User: The target is a helix-turn-helix protein from Bacillota, and the binder is an antibody Fv.

Target sequence: MQTEFPERYITLGLKIAYYRKKAGMTQEVLAERIGKSVNFVGQVEGTGTVRGVSLETLFKIAQVLKIPPSKLLEDD

Starting design: VH: QVQLQESGPGLVKPSQTLSLTCSFSGFSIGGPVAIVGWIRQPSGKGLEWLAYINFFDKEYYNPSLKSRLTISKDTSKNQVSLKITSVTAADTAVYFCARLLPRFPFYWGQGTLVTVSS VL: DIQMTQSTSSLSASVGDRVTITCRASQRINNKLAWYQQKPGKAVKLLIYYAKILKSGVPSRFSGSGSGTDYTLTISSLQQEDFATYFCQQGYSSSWTFGQGTKLEIK

How does this design sit on the target?

Expert: All structures and outcomes here are computed predictions, with no binding measurements behind them. Numbering runs sequentially along each chain rather than by an antibody scheme. Binder residues are marked VH or VL, and unmarked residues are the target's.

The Fv covers a helical face and nearby loops. VH Pro32, Val33, Phe55 and Phe56 gather around the target's Leu14, Lys15 and Tyr18, while the third VH loop meets Glu7, Ile10 and Leu14. VH Ser28 forms a backbone hydrogen bond with Asp76. VL Tyr49 rests on Ile10, VL Tyr50 on Gly48 and VL Ile53 on Pro6, and VL Ser56 hydrogen-bonds to Glu7.

Each trial is compared with the reference, the best design so far.

User: Is VH P105F + VH F106L likely to make the binder stickier toward the target?

Expert: VH Pro105 has no lasting target contact, and VH Phe106 lies against Glu7. The prediction is yes, likely stickier, so this becomes the reference. VH Phe105 also makes no lasting contact, VH Leu106 only grazes Glu7, and some packing on Lys15 and Ile10 disappears. The contacts do not explain the gain.

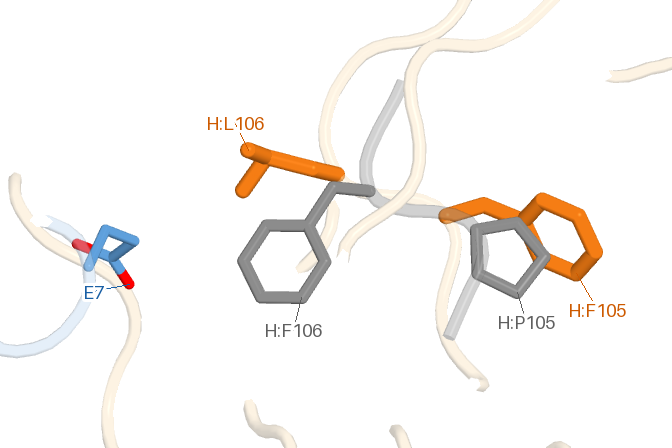
VH P105F + VH F106L near Glu7, with old side chains gray, new ones orange and target residues blue. Here and below, any dashes link polar atoms that lie close in one sampled model; the text follows the consensus of the predictions, so the two can differ.

User: Sort VH P32A + VH F56P into one of three predicted bins: stronger binder, weaker binder, or no change.

Expert: Both residues touch Tyr18, and VH Pro32 also meets Tyr19. No change is predicted, and the reference stays. VH Ala32 keeps both contacts, while VH Pro56 loses its hold. Elsewhere, VH Phe27 leaves Asp76, VH Arg99 forms a salt bridge to it, and VH Leu101 regains Ile10. Gains and losses may cancel.

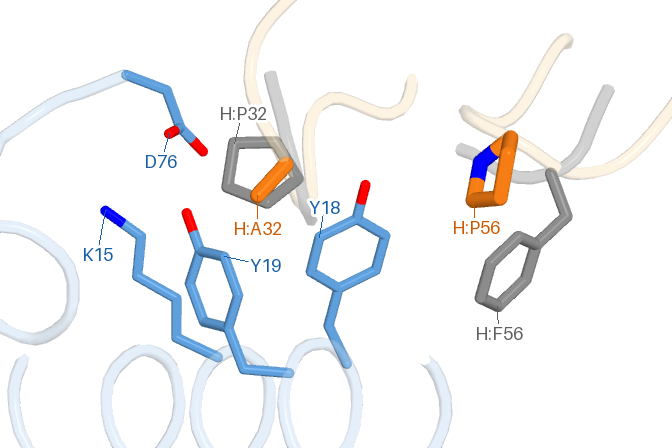
VH P32A + VH F56P with Lys15, Tyr18, Tyr19 and Asp76.

User: Compare VH F27Y + VH P32T with the reference: which is predicted to bind more tightly?

Expert: VH Phe27 leans on Asp76, and VH Pro32 on Tyr18 and Tyr19. Neither design is favored; they look equivalent, so the reference stands. Both new residues touch Asp76, and VL Tyr50 gains a hydrogen bond to the Thr47 backbone. VH position 32 seems to tolerate small replacements.

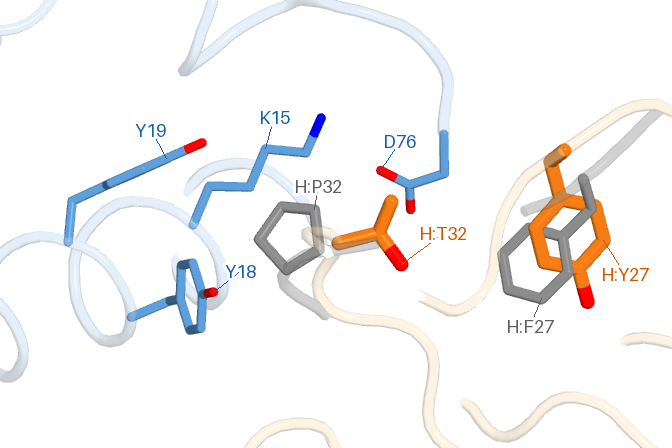
VH F27Y + VH P32T with Lys15, Tyr18, Tyr19 and Asp76.

User: Is VH V33L + VL K55E likely to make the binder stickier?

Expert: VH Val33 nestles against Leu14 and Lys15, while VL Lys55 brushes Glu7. The prediction is no, likely far less sticky, and the pair is dropped. The binder cannot be placed reliably, so its new contacts are unknown. Leucine might crowd the helix, or the added glutamate might repel Glu7.

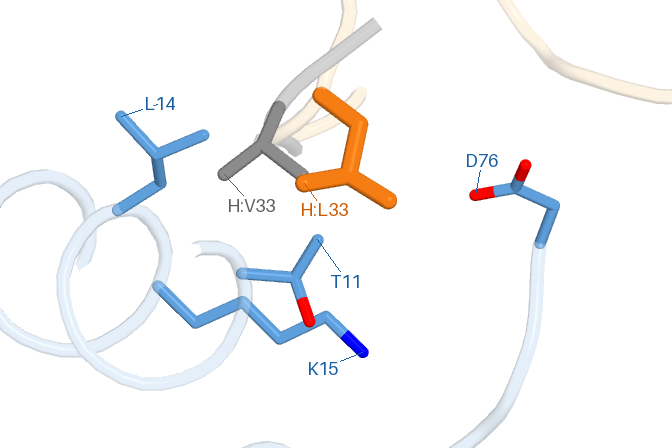
VH V33L with Thr11, Leu14, Lys15 and Asp76.

User: Which predicted bin fits VH F27K + VL Y49F: stronger, weaker, or no change?

Expert: VH Phe27 touches Asp76. VL Tyr49, a framework residue, lies against Glu7 and Ile10 and hydrogen-bonds to Glu7. A weaker binder is predicted, so the reference stays. VH Lys27 bonds to the Asp75 backbone and still touches Asp76. VL Phe49 meets Pro6 and Ile10 but has no hydroxyl to offer Glu7. That loss may outweigh the gains, which include a salt bridge from VH Arg99 to Asp76.

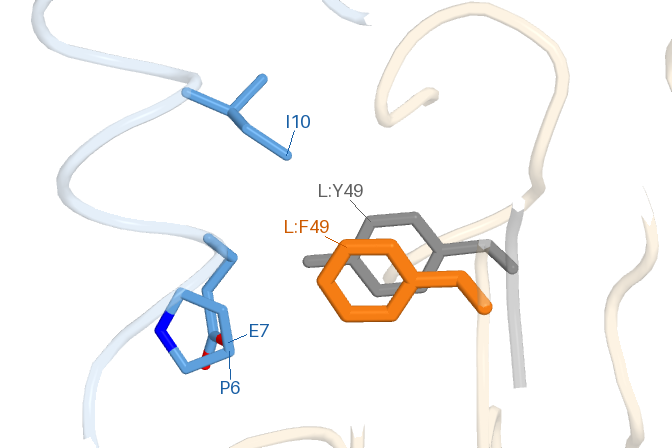
VL Y49F with Pro6, Glu7 and Ile10.

User: Which is expected to bind more tightly, VH S28R + VL Y49R or the reference?

Expert: VH Ser28 pairs with the Asp76 backbone, and VL Tyr49 holds Glu7 and Ile10. The reference is predicted to bind more tightly and is kept. VH Arg28 preserves the backbone bond. VL Arg49 retains Ile10 but bonds to the Thr47 backbone instead of Glu7, and VL Ile53 leaves Pro6. Both replacements of VL Tyr49 give up the Glu7 bond, suggesting that it matters.

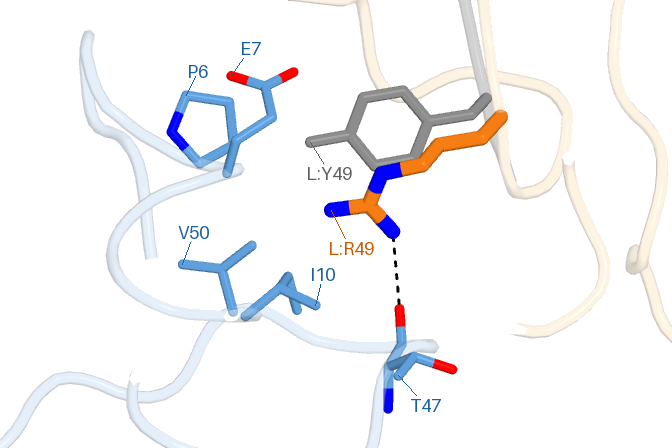
VL Y49R with Pro6, Glu7, Ile10 and Thr47.

User: Is VH A34V + VH P102V likely to make the binder stickier?

Expert: VH Ala34 has no consistent contact, and VH Pro102 touches Leu14 and Thr47. The prediction is yes, likely stickier, and both substitutions carry forward. VH Val34 reaches Asp76, while VH Val102 keeps the proline's partners. VH Arg99 forms a salt bridge with Asp76, and VL Tyr49 adds a bond to the Glu7 backbone. The extra bulk at VH position 34 may fill a gap, though neither substitution is tested alone.

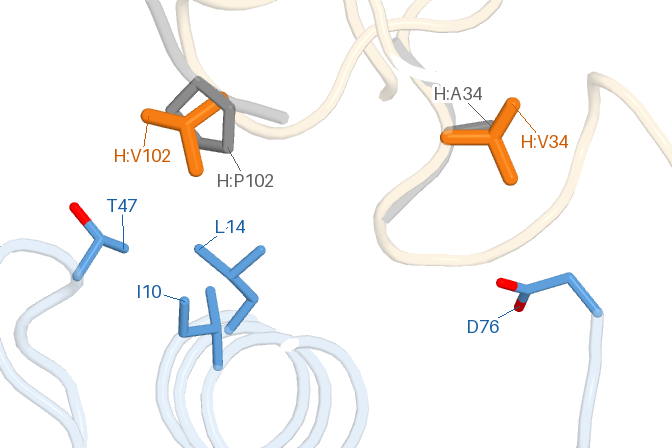
VH A34V + VH P102V with Ile10, Leu14, Thr47 and Asp76.

User: Sort VH V34I + VL Y50N by prediction: stronger binder, weaker binder, or no change.

Expert: VH Val34 touches Asp76, while VL Tyr50 covers Thr47 and Gly48 and hydrogen-bonds to Thr47. A stronger binder is predicted, and it becomes the reference. VH Ile34 stays on Asp76. VL Asn50 bonds to the Thr47 backbone and rests on Gly48. A short amide may suit this loop's backbone better than a ring does, or isoleucine may pack more fully.

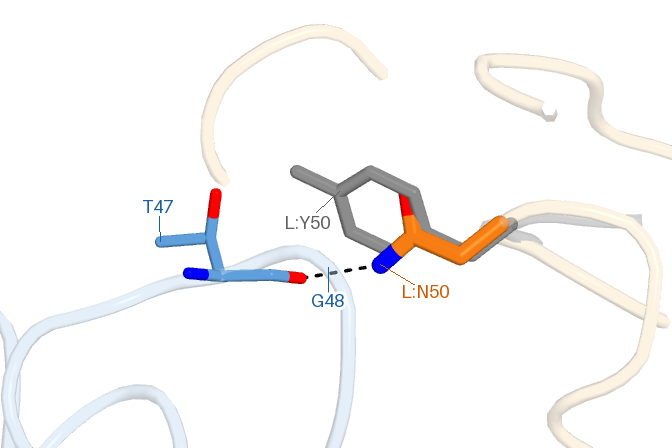
VL Y50N with Thr47 and Gly48.

User: Compare VH S28K + VH G31H with the reference: which is predicted to bind more tightly?

Expert: VH Ser28 bonds to the Asp76 backbone, and VH Gly31 skims the same residue. Neither design leads; they look equivalent, and the reference stays. VH Lys28 keeps the bond, which needs no particular side chain. VH His31 adds packing and a bond to the Asp76 backbone. Extra bonds to a potentially mobile chain end may be worth little.

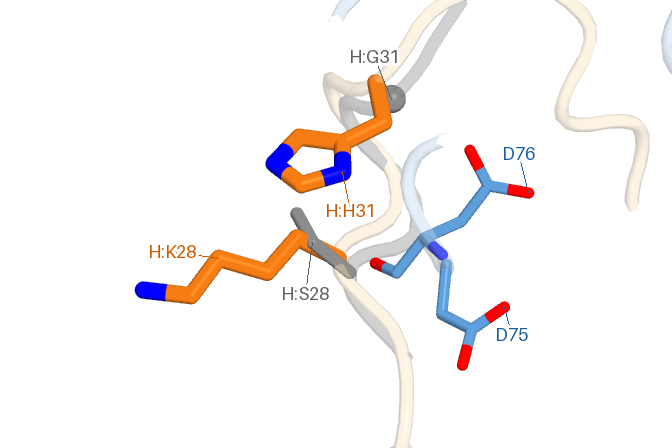
VH S28K + VH G31H with Asp75 and Asp76.

User: Is VH V33M + VL I53F likely to make the binder stickier?

Expert: VH Val33 now touches Leu14, Lys15 and Tyr18, and VL Ile53 sits on Pro6. The prediction is no, likely far less sticky, so neither substitution is kept. No trustworthy arrangement of the complex emerges. Both side chains grow, so crowding is plausible at either site.

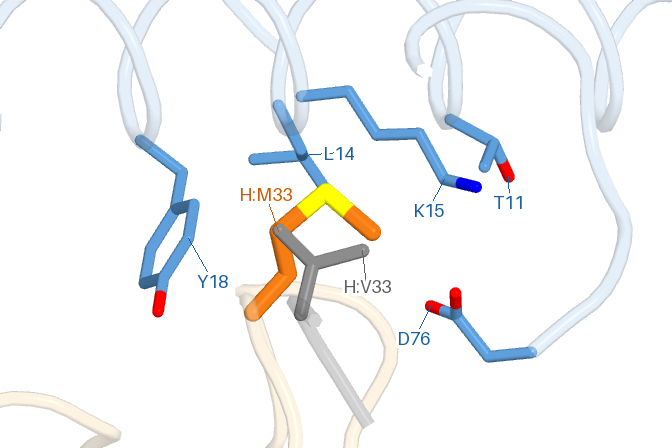
VH V33M with Thr11, Leu14, Lys15 and Tyr18.

User: Which predicted bin fits VH P32W + VH F56M: stronger, weaker, or no change?

Expert: Both original residues lie against Tyr18. A much weaker binder is predicted, and the reference stands. VH Trp32 spreads over Leu14, Lys15 and Tyr18, while VH Met56 hardly reaches Tyr18. VH Val33 loses Tyr18, and VL Tyr49 loses its bond to the Glu7 backbone. Since smaller replacements are tolerated at both positions, tryptophan may be displacing its neighbors.

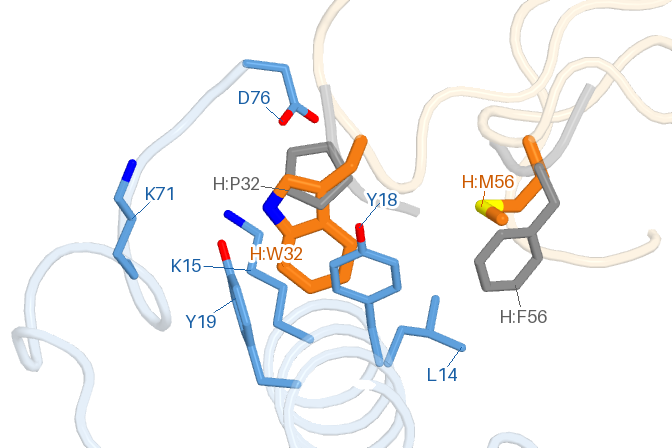
VH P32W + VH F56M with Leu14, Lys15, Tyr18 and Tyr19.

User: Which is expected to bind more tightly, VH L106R + VL N50R or the reference?

Expert: VH Leu106 grazes Glu7, and VL Asn50 holds Thr47 and Gly48. The reference is predicted to be far tighter and stays. VH Arg106 only brushes Glu7 and Thr11, while VL Arg50 bonds to the backbones of Thr47 and Gly48. However, VL Tyr49 loses a Glu7 hydrogen bond and its Ile10 packing, and VH Val33 leaves Tyr18. The long, charged side chains may disturb the surrounding fit.

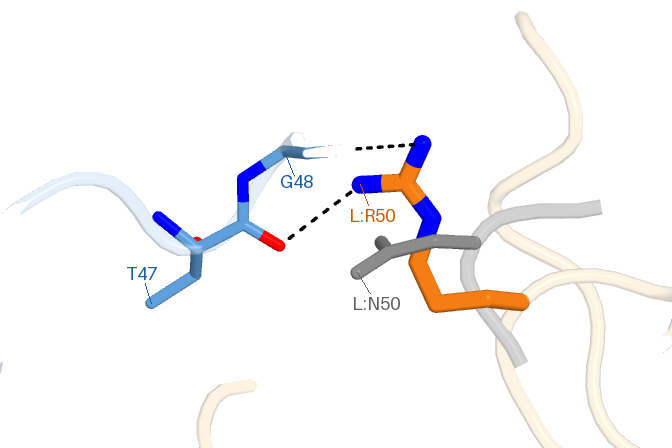
VL N50R with Thr47 and Gly48.

User: Is VH I34H + VL S56L likely to make the binder stickier?

Expert: VH Ile34 touches Asp76, and VL Ser56 bonds to Glu7 through both backbone and side chain. The prediction is no, likely far less sticky, leaving the reference unchanged. VH His34 adds a bond to the Asp76 backbone, but VL Leu56 keeps only its backbone bond, and some packing on Tyr18 and Gly48 is lost. The missing hydroxyl and the histidine's bulk could both contribute.

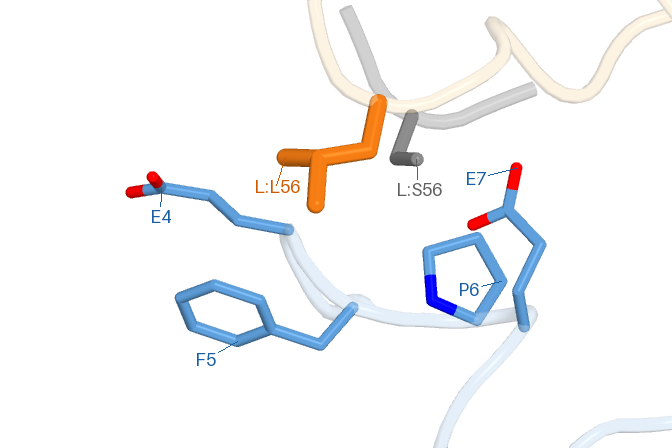
VL S56L with Glu4, Phe5, Pro6 and Glu7.

User: Sort VH V33F + VH I34H by prediction: stronger binder, weaker binder, or no change.

Expert: VH Val33 meets Leu14, Lys15 and Tyr18, and VH Ile34 meets Asp76. A much weaker binder is predicted, so the pair is dropped. VH Phe33 trades Leu14 for Tyr19, while VH His34 stays on Asp76. Rings may fit poorly where these branched side chains sit.

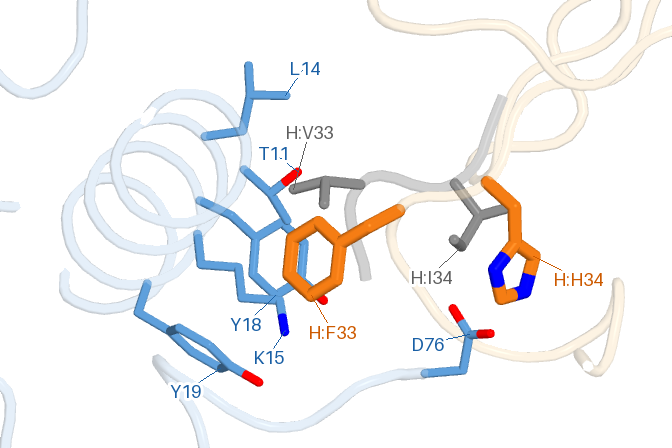
VH V33F + VH I34H with Leu14, Lys15, Tyr18, Tyr19 and Asp76.

User: Compare VH F27N + VH G31N with the reference: which is predicted to bind more tightly?

Expert: Both original residues only skim Asp76. The reference is predicted to bind more tightly and is retained. VH Asn27 rests on Asp76 and VH Asn31 hydrogen-bonds to it, but VH Val33 loses Tyr18, VL Asn50 loses Gly48, and VL Tyr49 loses its bond to the Glu7 backbone. Engaging the tail this way may compromise the fit elsewhere.

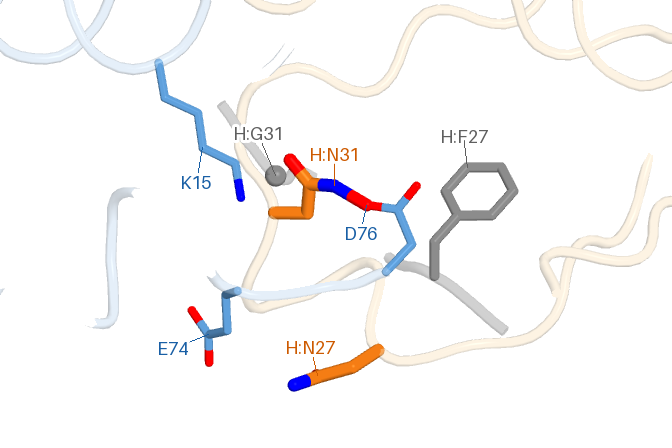
VH F27N + VH G31N with Lys15, Glu74 and Asp76, the old binder overlaid on the new pose.

User: Which design ranks highest overall?

Expert: The one carrying VH A34I + VH P102V + VH P105F + VH F106L + VL Y50N. It is predicted to bind far better than the start, with a confidently modelled interface.

Its sequence: VH: QVQLQESGPGLVKPSQTLSLTCSFSGFSIGGPVIIVGWIRQPSGKGLEWLAYINFFDKEYYNPSLKSRLTISKDTSKNQVSLKITSVTAADTAVYFCARLLVRFFLYWGQGTLVTVSS VL: DIQMTQSTSSLSASVGDRVTITCRASQRINNKLAWYQQKPGKAVKLLIYNAKILKSGVPSRFSGSGSGTDYTLTISSLQQEDFATYFCQQGYSSSWTFGQGTKLEIK

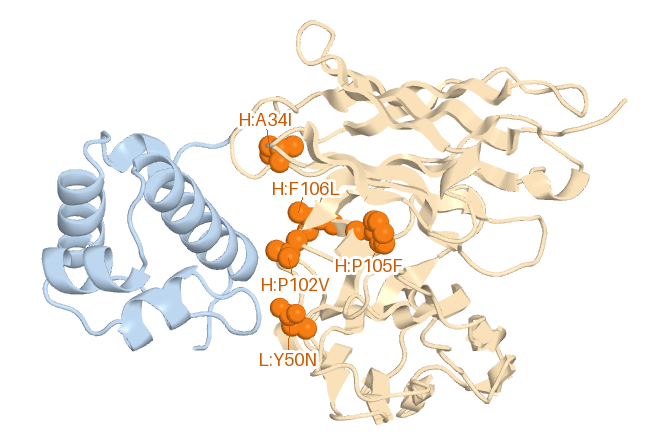
The whole final complex, with the target pale blue, the binder pale orange and side chains that differ from the start as orange spheres.

User: What does this target want from a binder?

Expert: Because the substitutions come in pairs, single-position preferences are inferences. The predictions favor compact, nonpolar side chains along the helix: VH Val33 on Leu14, Lys15 and Tyr18, VH Leu101 on Ile10, and VH Val102 on Leu14. Tyr18 also receives VH Phe55, VH Phe56 and a small residue at VH position 32.

Around that patch, they favor the hydroxyls of VL Tyr49 and VL Ser56 for Glu7, and the short amide of VL Asn50 for the Thr47 backbone. Asp76 is served by branched VH Ile34 and the backbone of VH position 28.

They disfavor enlarging VH Val33, tryptophan at VH position 32, histidine at VH position 34, and paired arginines at VH position 106 and VL position 50. They also argue against giving up helix packing or Glu7 hydrogen bonds for extra contacts with the acidic tail.